Computed single and combined swaps in an antibody Fv against a Bacillales helix-turn-helix regulator

The target is a helix-turn-helix transcriptional regulator from Bacillales, possibly one domain of a longer protein. Proteins of this class typically bind DNA through the motif that gives them their name. The binder is an antibody Fv, made of a heavy-chain variable domain (VH) and a light-chain variable domain (VL).

Target sequence: MENNIKFLRRSQEFDISQEELAYAVGVTRQRIIQVESGEIPSAVLMLKISYFFNKDPREIWSGNLVVSTLRELRDKRTLKLNVE

Starting Fv, the first parent sequence: VH: EVKLHQSGAELVNPGASVKISCKAPGYNGIFNITEWVKQRPGHGLEWIGEIEVDLGRTNYNEKFKDKATFTADTSSNTAYMQLSSLTSDDSAVYYCAKRRIKYWGQGTTVTVSS VL: DIELTQSPSSMYASLGERVTITCKASQDVDDELNWFQQKPGKSPKTLIYHDSKLMDGVPSRFSGSGSGQDYSLIISSLEFEDMGIYYCLQIYNKPYTFGGGTKLELK

Modelled complex:
């Protein structure tokens, strides 16, 4: 899942490391590395990151993956949410 | 604007200790971390470690963990580095820095007499 | 520890010349690389942070580029005030580590 986390944490406003972001949202640095690389965060982690940056989750994560998943569910004529 | 003010030069005897201060009045970064760096001619620059001034959390370079001790005073926004058991190898210029070594202090020269 | 190897260790250049200084890291540092200048008897002055971001007040003739393990500081047209020693610094993994420096002298 494409995201702007690296851009946001390195912006002039924040200018923090992966370790510092991990501390702020209560996860390991490795978890931040995974999420920045495109792994889908839990709903709770997504909300914590969004709260930290004071942004809507859709400003941080691109809608491309979500749109693709919804299209796949519609094509199977069932509405299934892939929540991890 | 980030302004860092370090304590003045020190001339000290071998085996003594010295405490260097780094003030950052009005600093308002999200994480208030002060980094410490050693510069000695012919030996380049070395990261000593860091302290988070508001939380007191420290990280030391393993090389310096038995040499340096970090403390802080949140109310004055001041970080301290104490160097113990001084030898001639500790004679250097010591810098504090902020925002992962983006902003540098003016430096504090420590000279350990022979 | 991540080792940074700067090249060249020293160089001479003429006013107006394009200068390139390189920094090679022993592993990927994910653009977490700063460049700073130090003049004799002075404290360091950061020029570039996060590989390519210019500090306020630094002339636009300075730029940074690179990715992964390979980074460069570029001075597009050398000026007299640019003499000094240039260092790279990685802030990706602790301990943070420095390059050995590049001494830039006027030809």
């Amino acid at each position: 899942m494409e995201n702007n986390i690296k851009f946001l944490r390195r912006s002039q406003e924040f200018d923090i490391s992966q370790e510092e972001l991990a501390y702020a949202v209560g996860v390991t640095r490795q978890r931040i590395i995974q999420v920045e690389s495109g792994e889908i965060p839990s709903a709770v982690l997504m909300l914590k990151i969004s709260y930290f940056f004071n942004k809507d989750p859709r400003e941080i994560w691109s809608g491309n993956l979500v749109v693709s998943t919804l299209r796949e569910l519609r094509d199977k004529r069932t509405l299934k949410l892939n929540v991890e | 604007e980030v302004k860092l003010h370090q304590s003045g030069a020190e001339l000290v005897n071998p085996g003594a200790s010295v405490k260097i201060s780094c003030k950052a009045p009005g600093y308002n970064g999200i994480f208030n971390i002060t980094e410490w760096v050693k510069q000695r001619p012919g030996h380049g620059l070395e990261w000593i470690g860091e302290i988070e001034v508001d939380l007191g959390r420290t990280n030391y370079n393993e090389k310096f963990k038995d040499k340096a001790t970090f403390t802080a005073d949140t109310s004055s926004n001041t970080a301290y580095m104490q160097l113990s058991s001084l030898t001639s190898d500790d004679s250097a210029v010591y810098y504090c820095a902020k925002r992962r070594i983006k902003y540098w202090g003016q430096g504090t020269t420590v000279t350990v007499s022979s | 520890d991540i080792e940074l190897t700067q090249s060249p260790s020293s160089m001479y250049a003429s006013l107006g010349e394009r200068v390139t200084i390189t920094c090679k890291a022993s592993q990927d540092v994910d653009d977490e690389l700063n460049w700073f200048q130090q003049k004799p008897g002075k404290s360091p002055k950061t020029l570039i942070y996060h590989d390519s971001k210019l500090m306020d007040g630094v002339p636009s003739r300075f730029s940074g580029s690179g990715s992964g393990q390979d980074y460069s500081l570029i001075i597009s047209s050398l000026e007299f005030e640019d003499m000094g020693i240039y260092y790279c610094l990685q802030i990706y993994n602790k301990p943070y580590t420095f390059g050995g420096g590049t001494k830039l002298e006027l030809k």

Residues are numbered sequentially along each chain, not by an antibody numbering scheme. Every structure and every binding effect described here comes from computation; nothing has been measured at the bench.

The site combines helical residues with the loop that runs from Gln12 to Ser17 of the target. It has two electrostatic faces. VH mostly meets an acidic and partly hydrophobic face, where the target's Asp15, Glu19 and Glu20 lie near its Phe14, Ile16 and Tyr23. VL mostly meets a basic face formed by the target's Lys6, Arg9, Arg10 and Arg29. In the starting model, VH Arg99, Arg100 and Lys102 gather around the target's Asp15, while VL Asp30 and Glu32 pair with its basic residues. Each mutant below is compared with the parent sequence of the moment, and a mutant that is clearly superior by the score becomes the next parent.

The first mutant carries VH I33T, in CDR-H1. Ile33 packs against the target's Glu20 in the parent sequence. The swap is predicted to boost binding, and Thr33 is carried forward. The new side chain hardly reaches Glu20. A likely reason is that a greasy isoleucine gains little beside a charged carboxylate, so a smaller, more polar residue suits the spot better.

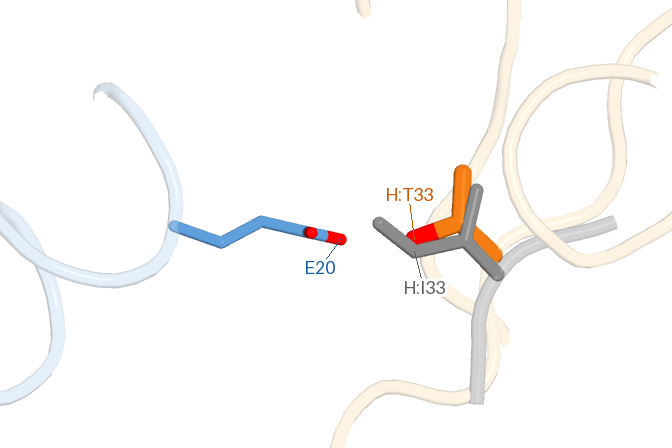
Close-up of VH I33T, with the old side chain in gray, the new one in orange and the target's Glu20 in blue. The close-ups each come from a single predicted structure, whose polar contacts are dashed; the text goes by what most predictions agree on, which may be fewer bonds.

The next mutant is VH V53I, in CDR-H2, where Val53 has no steady contact with the target. Predicted affinity is essentially unchanged, and the parent sequence stays as it is. Ile53 makes no steady contact either. VL Glu32 loses its packing on the target's Arg10, but with no visible cost. The neutral result probably reflects a small change in side-chain size at a position away from the target.

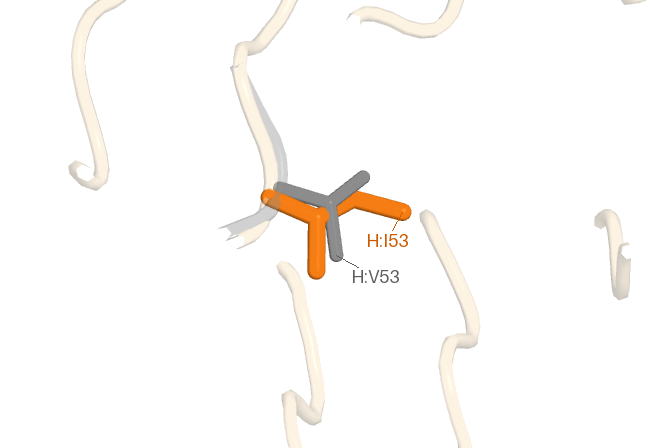
Close-up of VH V53I, old side chain in gray and new one in orange, with no target residue close enough to be drawn.

Two neighbouring CDR-L1 swaps come together in the next mutant, VL D30M and VL D31E. Asp30 forms a salt bridge with the target's Lys6, and its backbone hydrogen-bonds to the target's Arg10; Asp31 also uses its backbone to hydrogen-bond to Arg10. The modelled interaction is about as strong as before, so neither swap is kept. Met30 holds Lys6 only through its backbone, while Glu31 takes over the salt bridge to Lys6 and keeps the backbone bond to Arg10. The acidic partner for Lys6 has in effect moved one position along, which may be why the pair is tolerated.

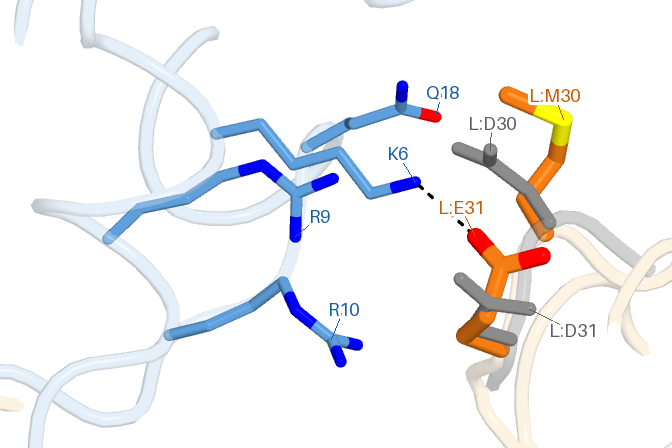
Close-up of VL D30M and D31E, with the target's Lys6, Arg9, Arg10 and Gln18 drawn in blue.

In CDR-H3, VH R99S and R100G are made together. Arg99 packs on the target's Asp15 and forms a salt bridge with it. Arg100 also pairs with Asp15 and packs on the target's Ser17, though it sits close to the like-charged Arg9. The double mutant is predicted to destabilize the complex severely, and the parent sequence stands. Ser99 only grazes Asp15 and Gly100 has no steady contact. Removing two positive side chains from an acidic patch is a plausible cause, but this mutant alone cannot divide the loss between them.

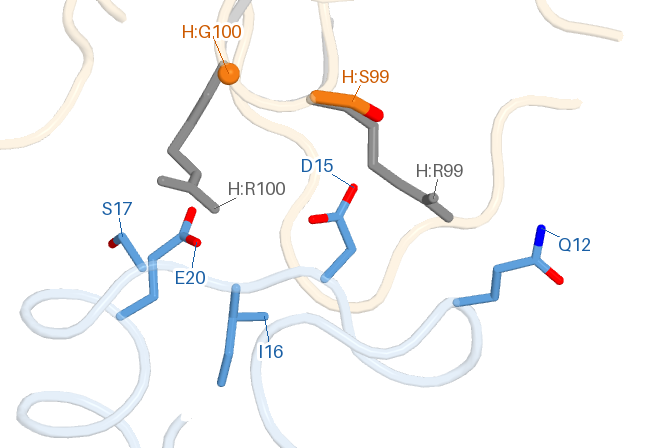
Close-up of VH R99S and R100G, with the target's Gln12, Asp15, Ile16, Ser17 and Glu20 in blue.

VH R99S returns in a different combination, with VH I30V and V53I. Ile30 packs on the target's Phe14 and Phe52, Val53 touches nothing steadily, and Arg99 again packs on and pairs with Asp15. By the score this mutant is level with its parent, which is retained. Val30 packs on Phe14 and Ile16, Ile53 remains without a steady contact, and Ser99 barely meets Asp15. Since Arg100 is still present here, it may be compensating for the missing Arg99, which would place much of the previous mutant's loss at position 100.

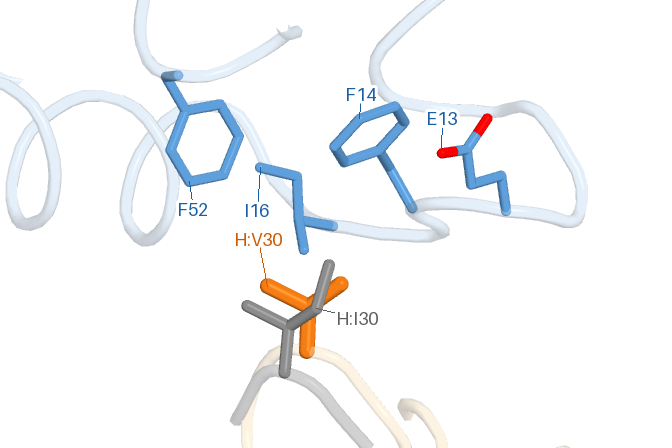
Close-up of VH I30V, with the target's Glu13, Phe14, Ile16 and Phe52 in blue.

The next mutant joins VL D31V in CDR-L1 to VL H50D in CDR-L2. Both parent residues hydrogen-bond to the target's Arg10 through their backbones, and His50 also packs on it. Predicted affinity decreases, and both swaps are dropped. Val31 now hardly meets Arg10, whereas Asp50 still packs on it but comes close to the target's Asp15. Repulsion between those two acids may contribute, although the pairing prevents a firm assignment.

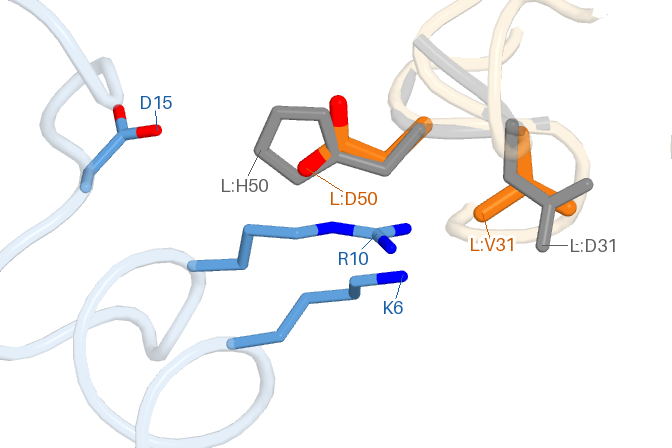
Close-up of VL D31V and H50D, with the target's Lys6, Arg10 and Asp15 in blue.

VL D31Y is next combined with VL Y92F, in CDR-L3. Asp31 has its backbone hydrogen bond to the target's Arg10, and Tyr92 has one to the target's Arg29. The mutant is inferior by the score, and the parent sequence is unchanged. Tyr31 makes only slight contact with Arg10, while Phe92 keeps the bond to Arg29, as expected when the backbone makes it. VL Asp30 gains a salt bridge with Arg10, but VL His50 loses its backbone bond there. The contacts do not settle which swap is responsible.

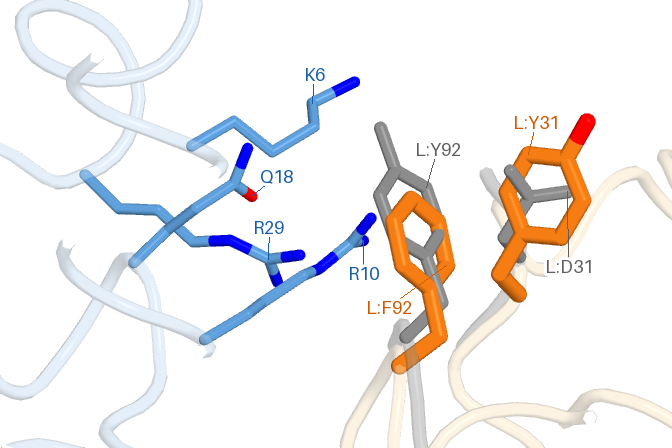
Close-up of VL D31Y and Y92F, with the target's Lys6, Arg10, Gln18 and Arg29 in blue.

VH R100V tests position 100 by itself. As before, Arg100 forms a salt bridge with the target's Asp15, packs on Ser17 and lies near the like-charged Arg9. The modelled interaction becomes far weaker, so Arg100 remains. The pose shifts: Val100 packs against the target's Glu19 and Glu20, and VH Ile30 and Phe31 lose their packing on Phe14 and Ile16. An uncharged, hydrophobic side chain cannot pair with the acids around it, which is the simplest explanation for so large a loss.

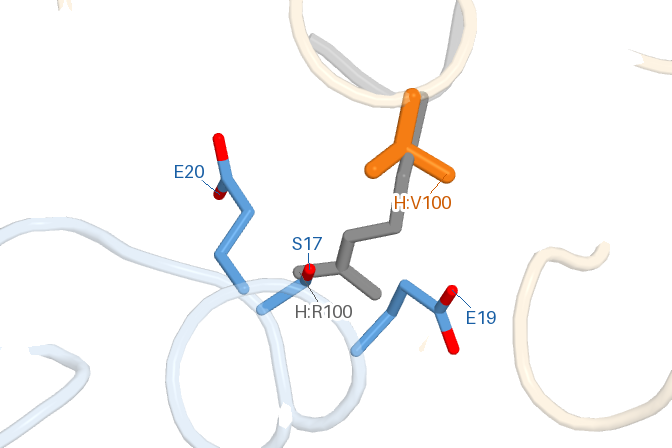
Close-up of VH R100V, the old binder laid onto the new pose, with the target's Ser17, Glu19 and Glu20 in blue.

Three swaps arrive together in the following mutant: VH V53I, VL D51A and VL M55K, the last two in CDR-L2. None of the parent residues has a steady contact with the target. The combination is predicted to stabilize the complex, and all three swaps enter the parent sequence. None of the new residues makes a steady contact either, and several VL hydrogen bonds to the target's Arg10 disappear, so the interface does not explain the gain. V53I had no effect alone in the earlier parent, which hints that the benefit lies with the VL swaps or with the combination.

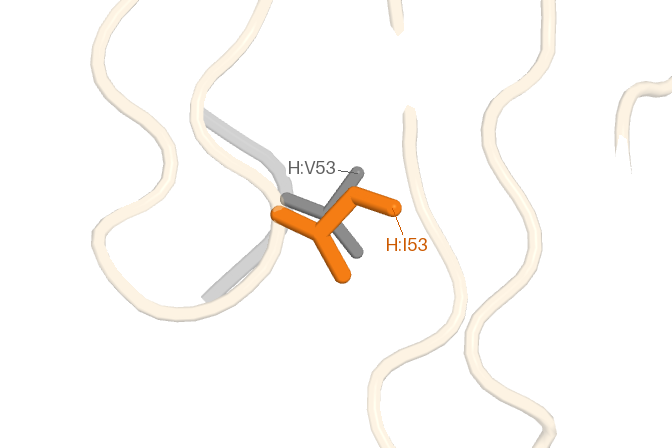
Close-up of VH V53I, old side chain in gray and new one in orange, with no target residue close enough to be drawn.

The new parent then receives VH F31L, T33H and K102R. Phe31 packs on the target's Ile16, Glu20 and Tyr23; Thr33 barely meets Glu20; Lys102 forms a salt bridge with Asp15. Predicted affinity holds steady, and none of the three is adopted. Leu31 packs on Glu19, Glu20 and Tyr23 and gains a backbone hydrogen bond to Glu20, His33 only brushes Glu19, and Arg102 keeps the salt bridge. Gains and losses elsewhere appear to offset each other. At position 102, the like-for-like charge probably helps.

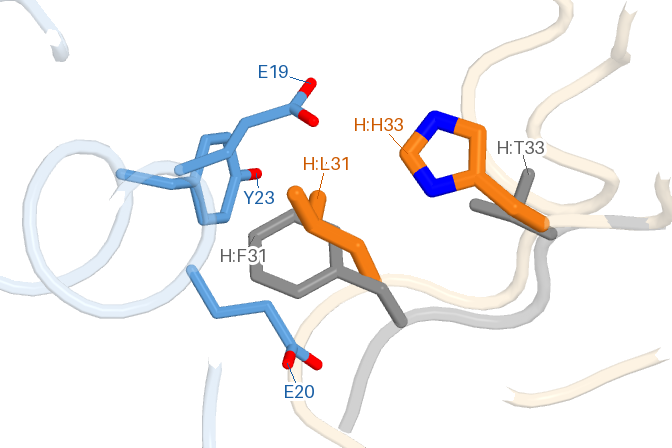
Close-up of VH F31L and T33H, the old binder laid onto the new pose, with the target's Glu19, Glu20 and Tyr23 in blue.

VH R100H revisits CDR-H3. In the current parent sequence Arg100 packs on the target's Ser17 and lies close to Arg9, without a modelled salt bridge. The swap leaves the predicted binding about where it was, and arginine stays. His100 packs on Ile16 and Ser17 and hydrogen-bonds to Glu20. Histidine is polar and can carry a positive charge, so it may partly stand in for arginine beside these acids.

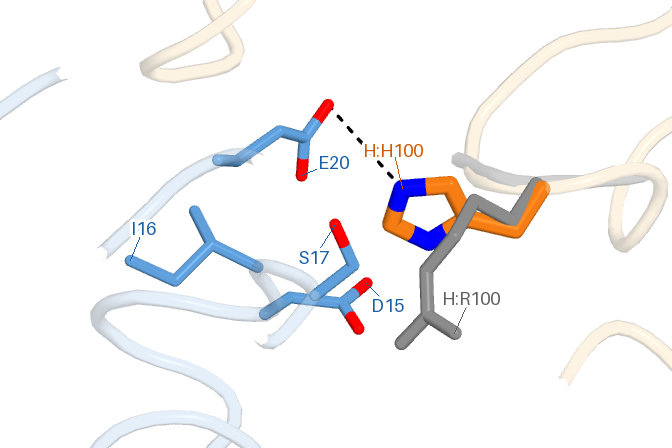
Close-up of VH R100H, with the target's Asp15, Ile16, Ser17 and Glu20 in blue.

Next come VH I30D, F31L and K102G in one mutant. Ile30 packs on the target's Phe14, Phe31 on its Ile16, Glu20 and Tyr23, and Lys102 pairs with Asp15. Predicted affinity drops sharply, and the parent sequence is kept. The model places the binder too uncertainly for any new contact to be read. F31L was tolerated in another combination, so suspicion falls more on the other two: I30D puts a charge where a hydrophobic residue met Phe14, and K102G removes a positive partner for Asp15.

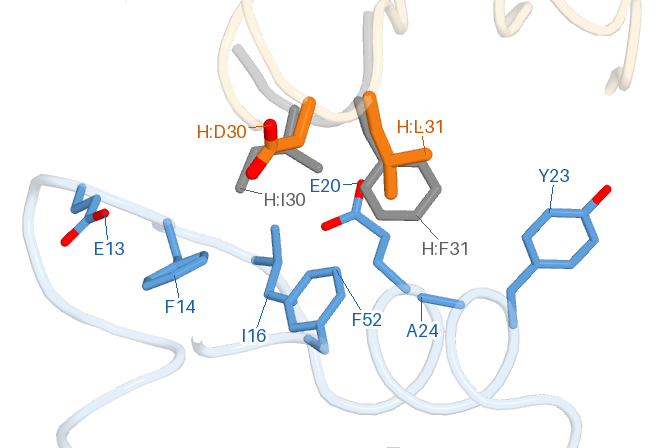
Close-up of VH I30D and F31L, with the target's Glu13, Phe14, Ile16, Glu20, Tyr23, Ala24 and Phe52 in blue.

VH R57L, in CDR-H2, is paired with VL I91P, in CDR-L3. Arg57 packs on the target's Tyr23, and Ile91 has no steady contact. This mutant is superior by the score, and both swaps are carried forward. Leu57 still packs on Tyr23, and Pro91 remains out of steady contact. Meanwhile VH Arg100 gains a salt bridge with Asp15, a side-chain hydrogen bond to that residue's backbone, and packing on Ile16. Leucine is a natural hydrophobic neighbour for an aromatic ring, but the share owed to each swap is unresolved.

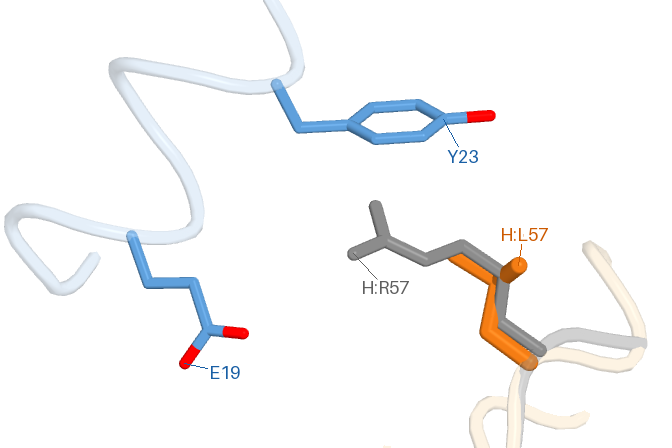
Close-up of VH R57L, with the target's Glu19 and Tyr23 in blue.

With that parent, VH R100I is tried alone. Arg100 now forms salt bridges with the target's Asp15 and Glu20, hydrogen-bonds to the backbone of Asp15, and packs on Ile16 and Ser17. The swap is predicted to diminish binding drastically, and it is rejected. Ile100 barely meets Ser17 and Glu19. As with valine, the likely problem is that a hydrophobic side chain offers nothing to pair with the acids.

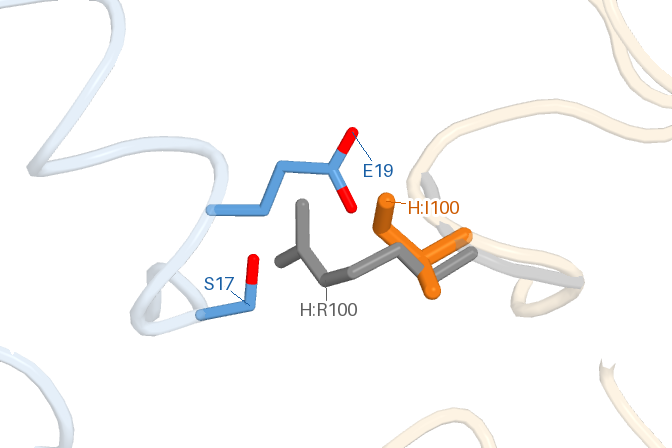
Close-up of VH R100I, the old binder laid onto the new pose, with the target's Ser17 and Glu19 in blue.

On the VL side, D30E and K94G are combined. Asp30 has its salt bridge with the target's Lys6 and its backbone bond to Arg10, despite lying near the like-charged Glu36; Lys94 forms a salt bridge with Glu19. The mutant is predicted to destabilize the complex, so both parent residues stay. Glu30 reaches Lys6 and Arg10 only through its backbone and remains near Glu36, while Gly94 makes no steady contact. The loss of two salt bridges fits the result, though the swaps are not separated.

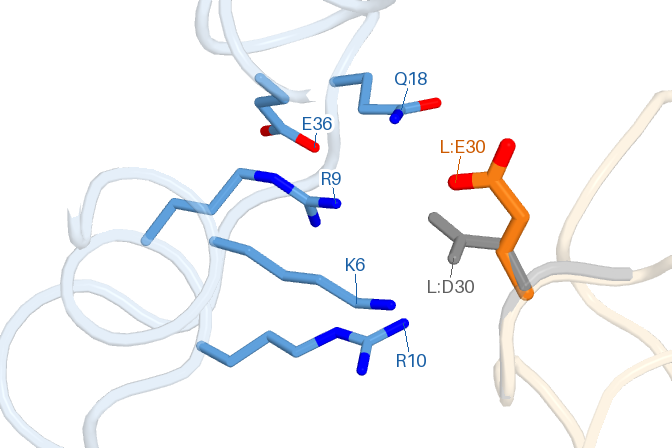
Close-up of VL D30E, with the target's Lys6, Arg9, Arg10, Gln18 and Glu36 in blue.

VL D31G isolates position 31. In this parent sequence Asp31 makes only slight contact with the target's Lys6 and Arg10. Predicted affinity is practically the same, and the aspartate is retained. Gly31 just grazes Arg10, and VH Arg99 loses its packing on Asp15. A side chain that contributed so little directly can probably be removed at little cost.

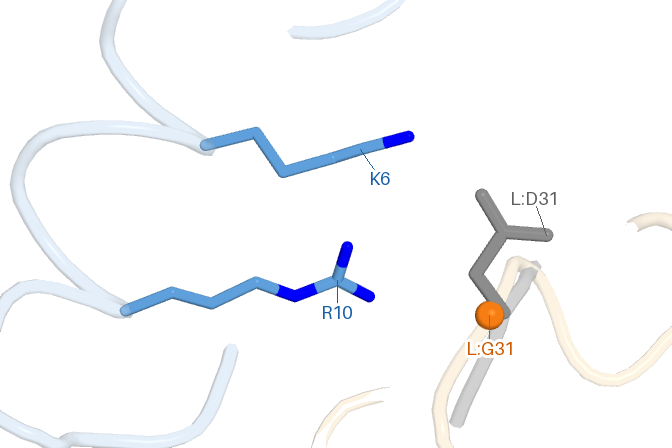
Close-up of VL D31G, with the target's Lys6 and Arg10 in blue.

Another mutant combines VH F31W, VH R100P and VL H50Y. Phe31 packs on the target's Ile16, Glu20 and Tyr23; Arg100 has its full set of contacts with Asp15, Ile16, Ser17 and Glu20; His50 packs on Arg10. The modelled interaction is much weaker, and the parent sequence survives. Trp31 keeps the packing of Phe31, and Tyr50 still packs on Arg10 and adds a hydrogen bond to Asp15, but Pro100 has no steady contact. Losing the positive charge at position 100 is the most plausible cause, though not an isolated one.

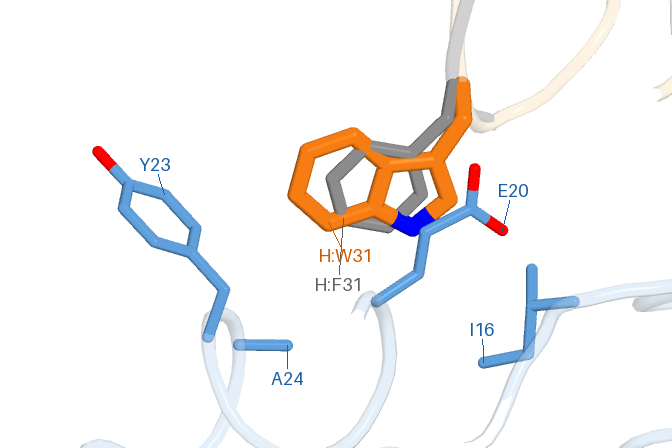
Close-up of VH F31W, with the target's Ile16, Glu20, Tyr23 and Ala24 in blue.

The same region is probed with VH I30M, VH R100Y and VL H50Q. Ile30 packs on the target's Phe14, Arg100 bridges Asp15 and Glu20, and His50 packs on Arg10. Binding is predicted to fall steeply, and none of the swaps is kept. Met30 moves to Phe52, and Gln50 still packs on Arg10. Tyr100 packs on and hydrogen-bonds to Ser17 and Glu20, yet it has no charge with which to replace the lost salt bridges, a likely part of the deficit.

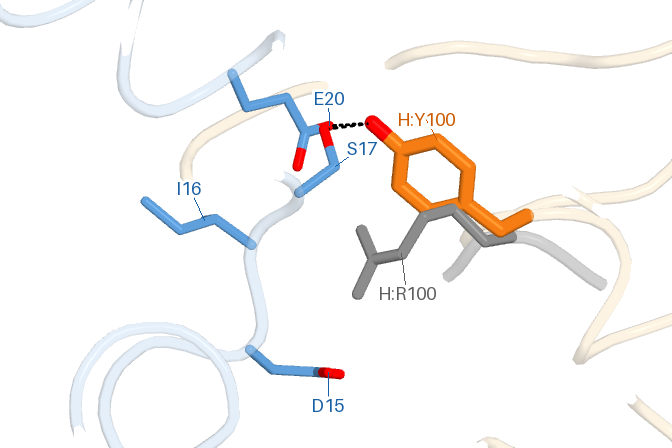
Close-up of VH R100Y, with the target's Asp15, Ile16, Ser17 and Glu20 in blue.

The best design overall is therefore the last parent sequence, which differs from the starting Fv by VH I33T, V53I and R57L and by VL D51A, M55K and I91P. Its predicted binding is far better than that of the start, and its interface is modelled with confidence.

Final Fv: VH: EVKLHQSGAELVNPGASVKISCKAPGYNGIFNTTEWVKQRPGHGLEWIGEIEIDLGLTNYNEKFKDKATFTADTSSNTAYMQLSSLTSDDSAVYYCAKRRIKYWGQGTTVTVSS VL: DIELTQSPSSMYASLGERVTITCKASQDVDDELNWFQQKPGKSPKTLIYHASKLKDGVPSRFSGSGSGQDYSLIISSLEFEDMGIYYCLQPYNKPYTFGGGTKLELK

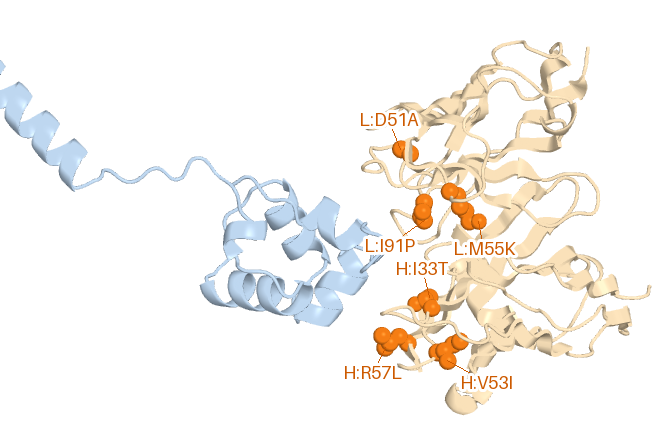
The whole final complex, with the target in pale blue, the binder in pale orange, and the side chains that differ from the start as orange spheres.

Taken together, the predictions favor a binder that matches charge on both faces of this target. VH position 100 carries the clearest signal. Arginine suits it, facing the target's Asp15 and Glu20; valine and isoleucine alone are strongly disfavored, and glycine, proline and tyrosine appear only in combinations that fare far worse. Histidine was tolerated in an earlier parent, before arginine gained its fuller set of contacts. VH 102 favors a positive side chain, with arginine acceptable in one combination. VH 99 pairs with Asp15 too, but seems more forgiving while Arg100 is present.

Around the target's Phe14, Ile16 and Tyr23, the predictions favor hydrophobic side chains at VH 30, 31, 55 and 57, though 55 was never varied and the evidence at the others comes from combinations. A charge at VH 30 looks risky. At VH 33, beside Glu20, threonine is preferred to isoleucine.

On the basic face, VL Asp30 and Glu32 offer acids to Lys6, Arg9 and Arg10. Glutamate for Asp30 looks unhelpful, with the caveat that Lys94 was lost at the same time. Keeping a lysine at VL 94 opposite Glu19 is sensible for that same, unseparated reason. VL 31 tolerates glycine, but valine and tyrosine occur only in weaker pairs. VL His50 packs on Arg10, and an acid there risks repulsion from Asp15. VL Asn93 hydrogen-bonds to Arg29 and remains untested, as does Glu32.

Above all, the predictions advise against placing uncharged residues where Arg100 meets the acids. They also show that swaps outside the contact surface can matter: the VL 51 and 55 changes came with a gain that the modelled contacts do not explain.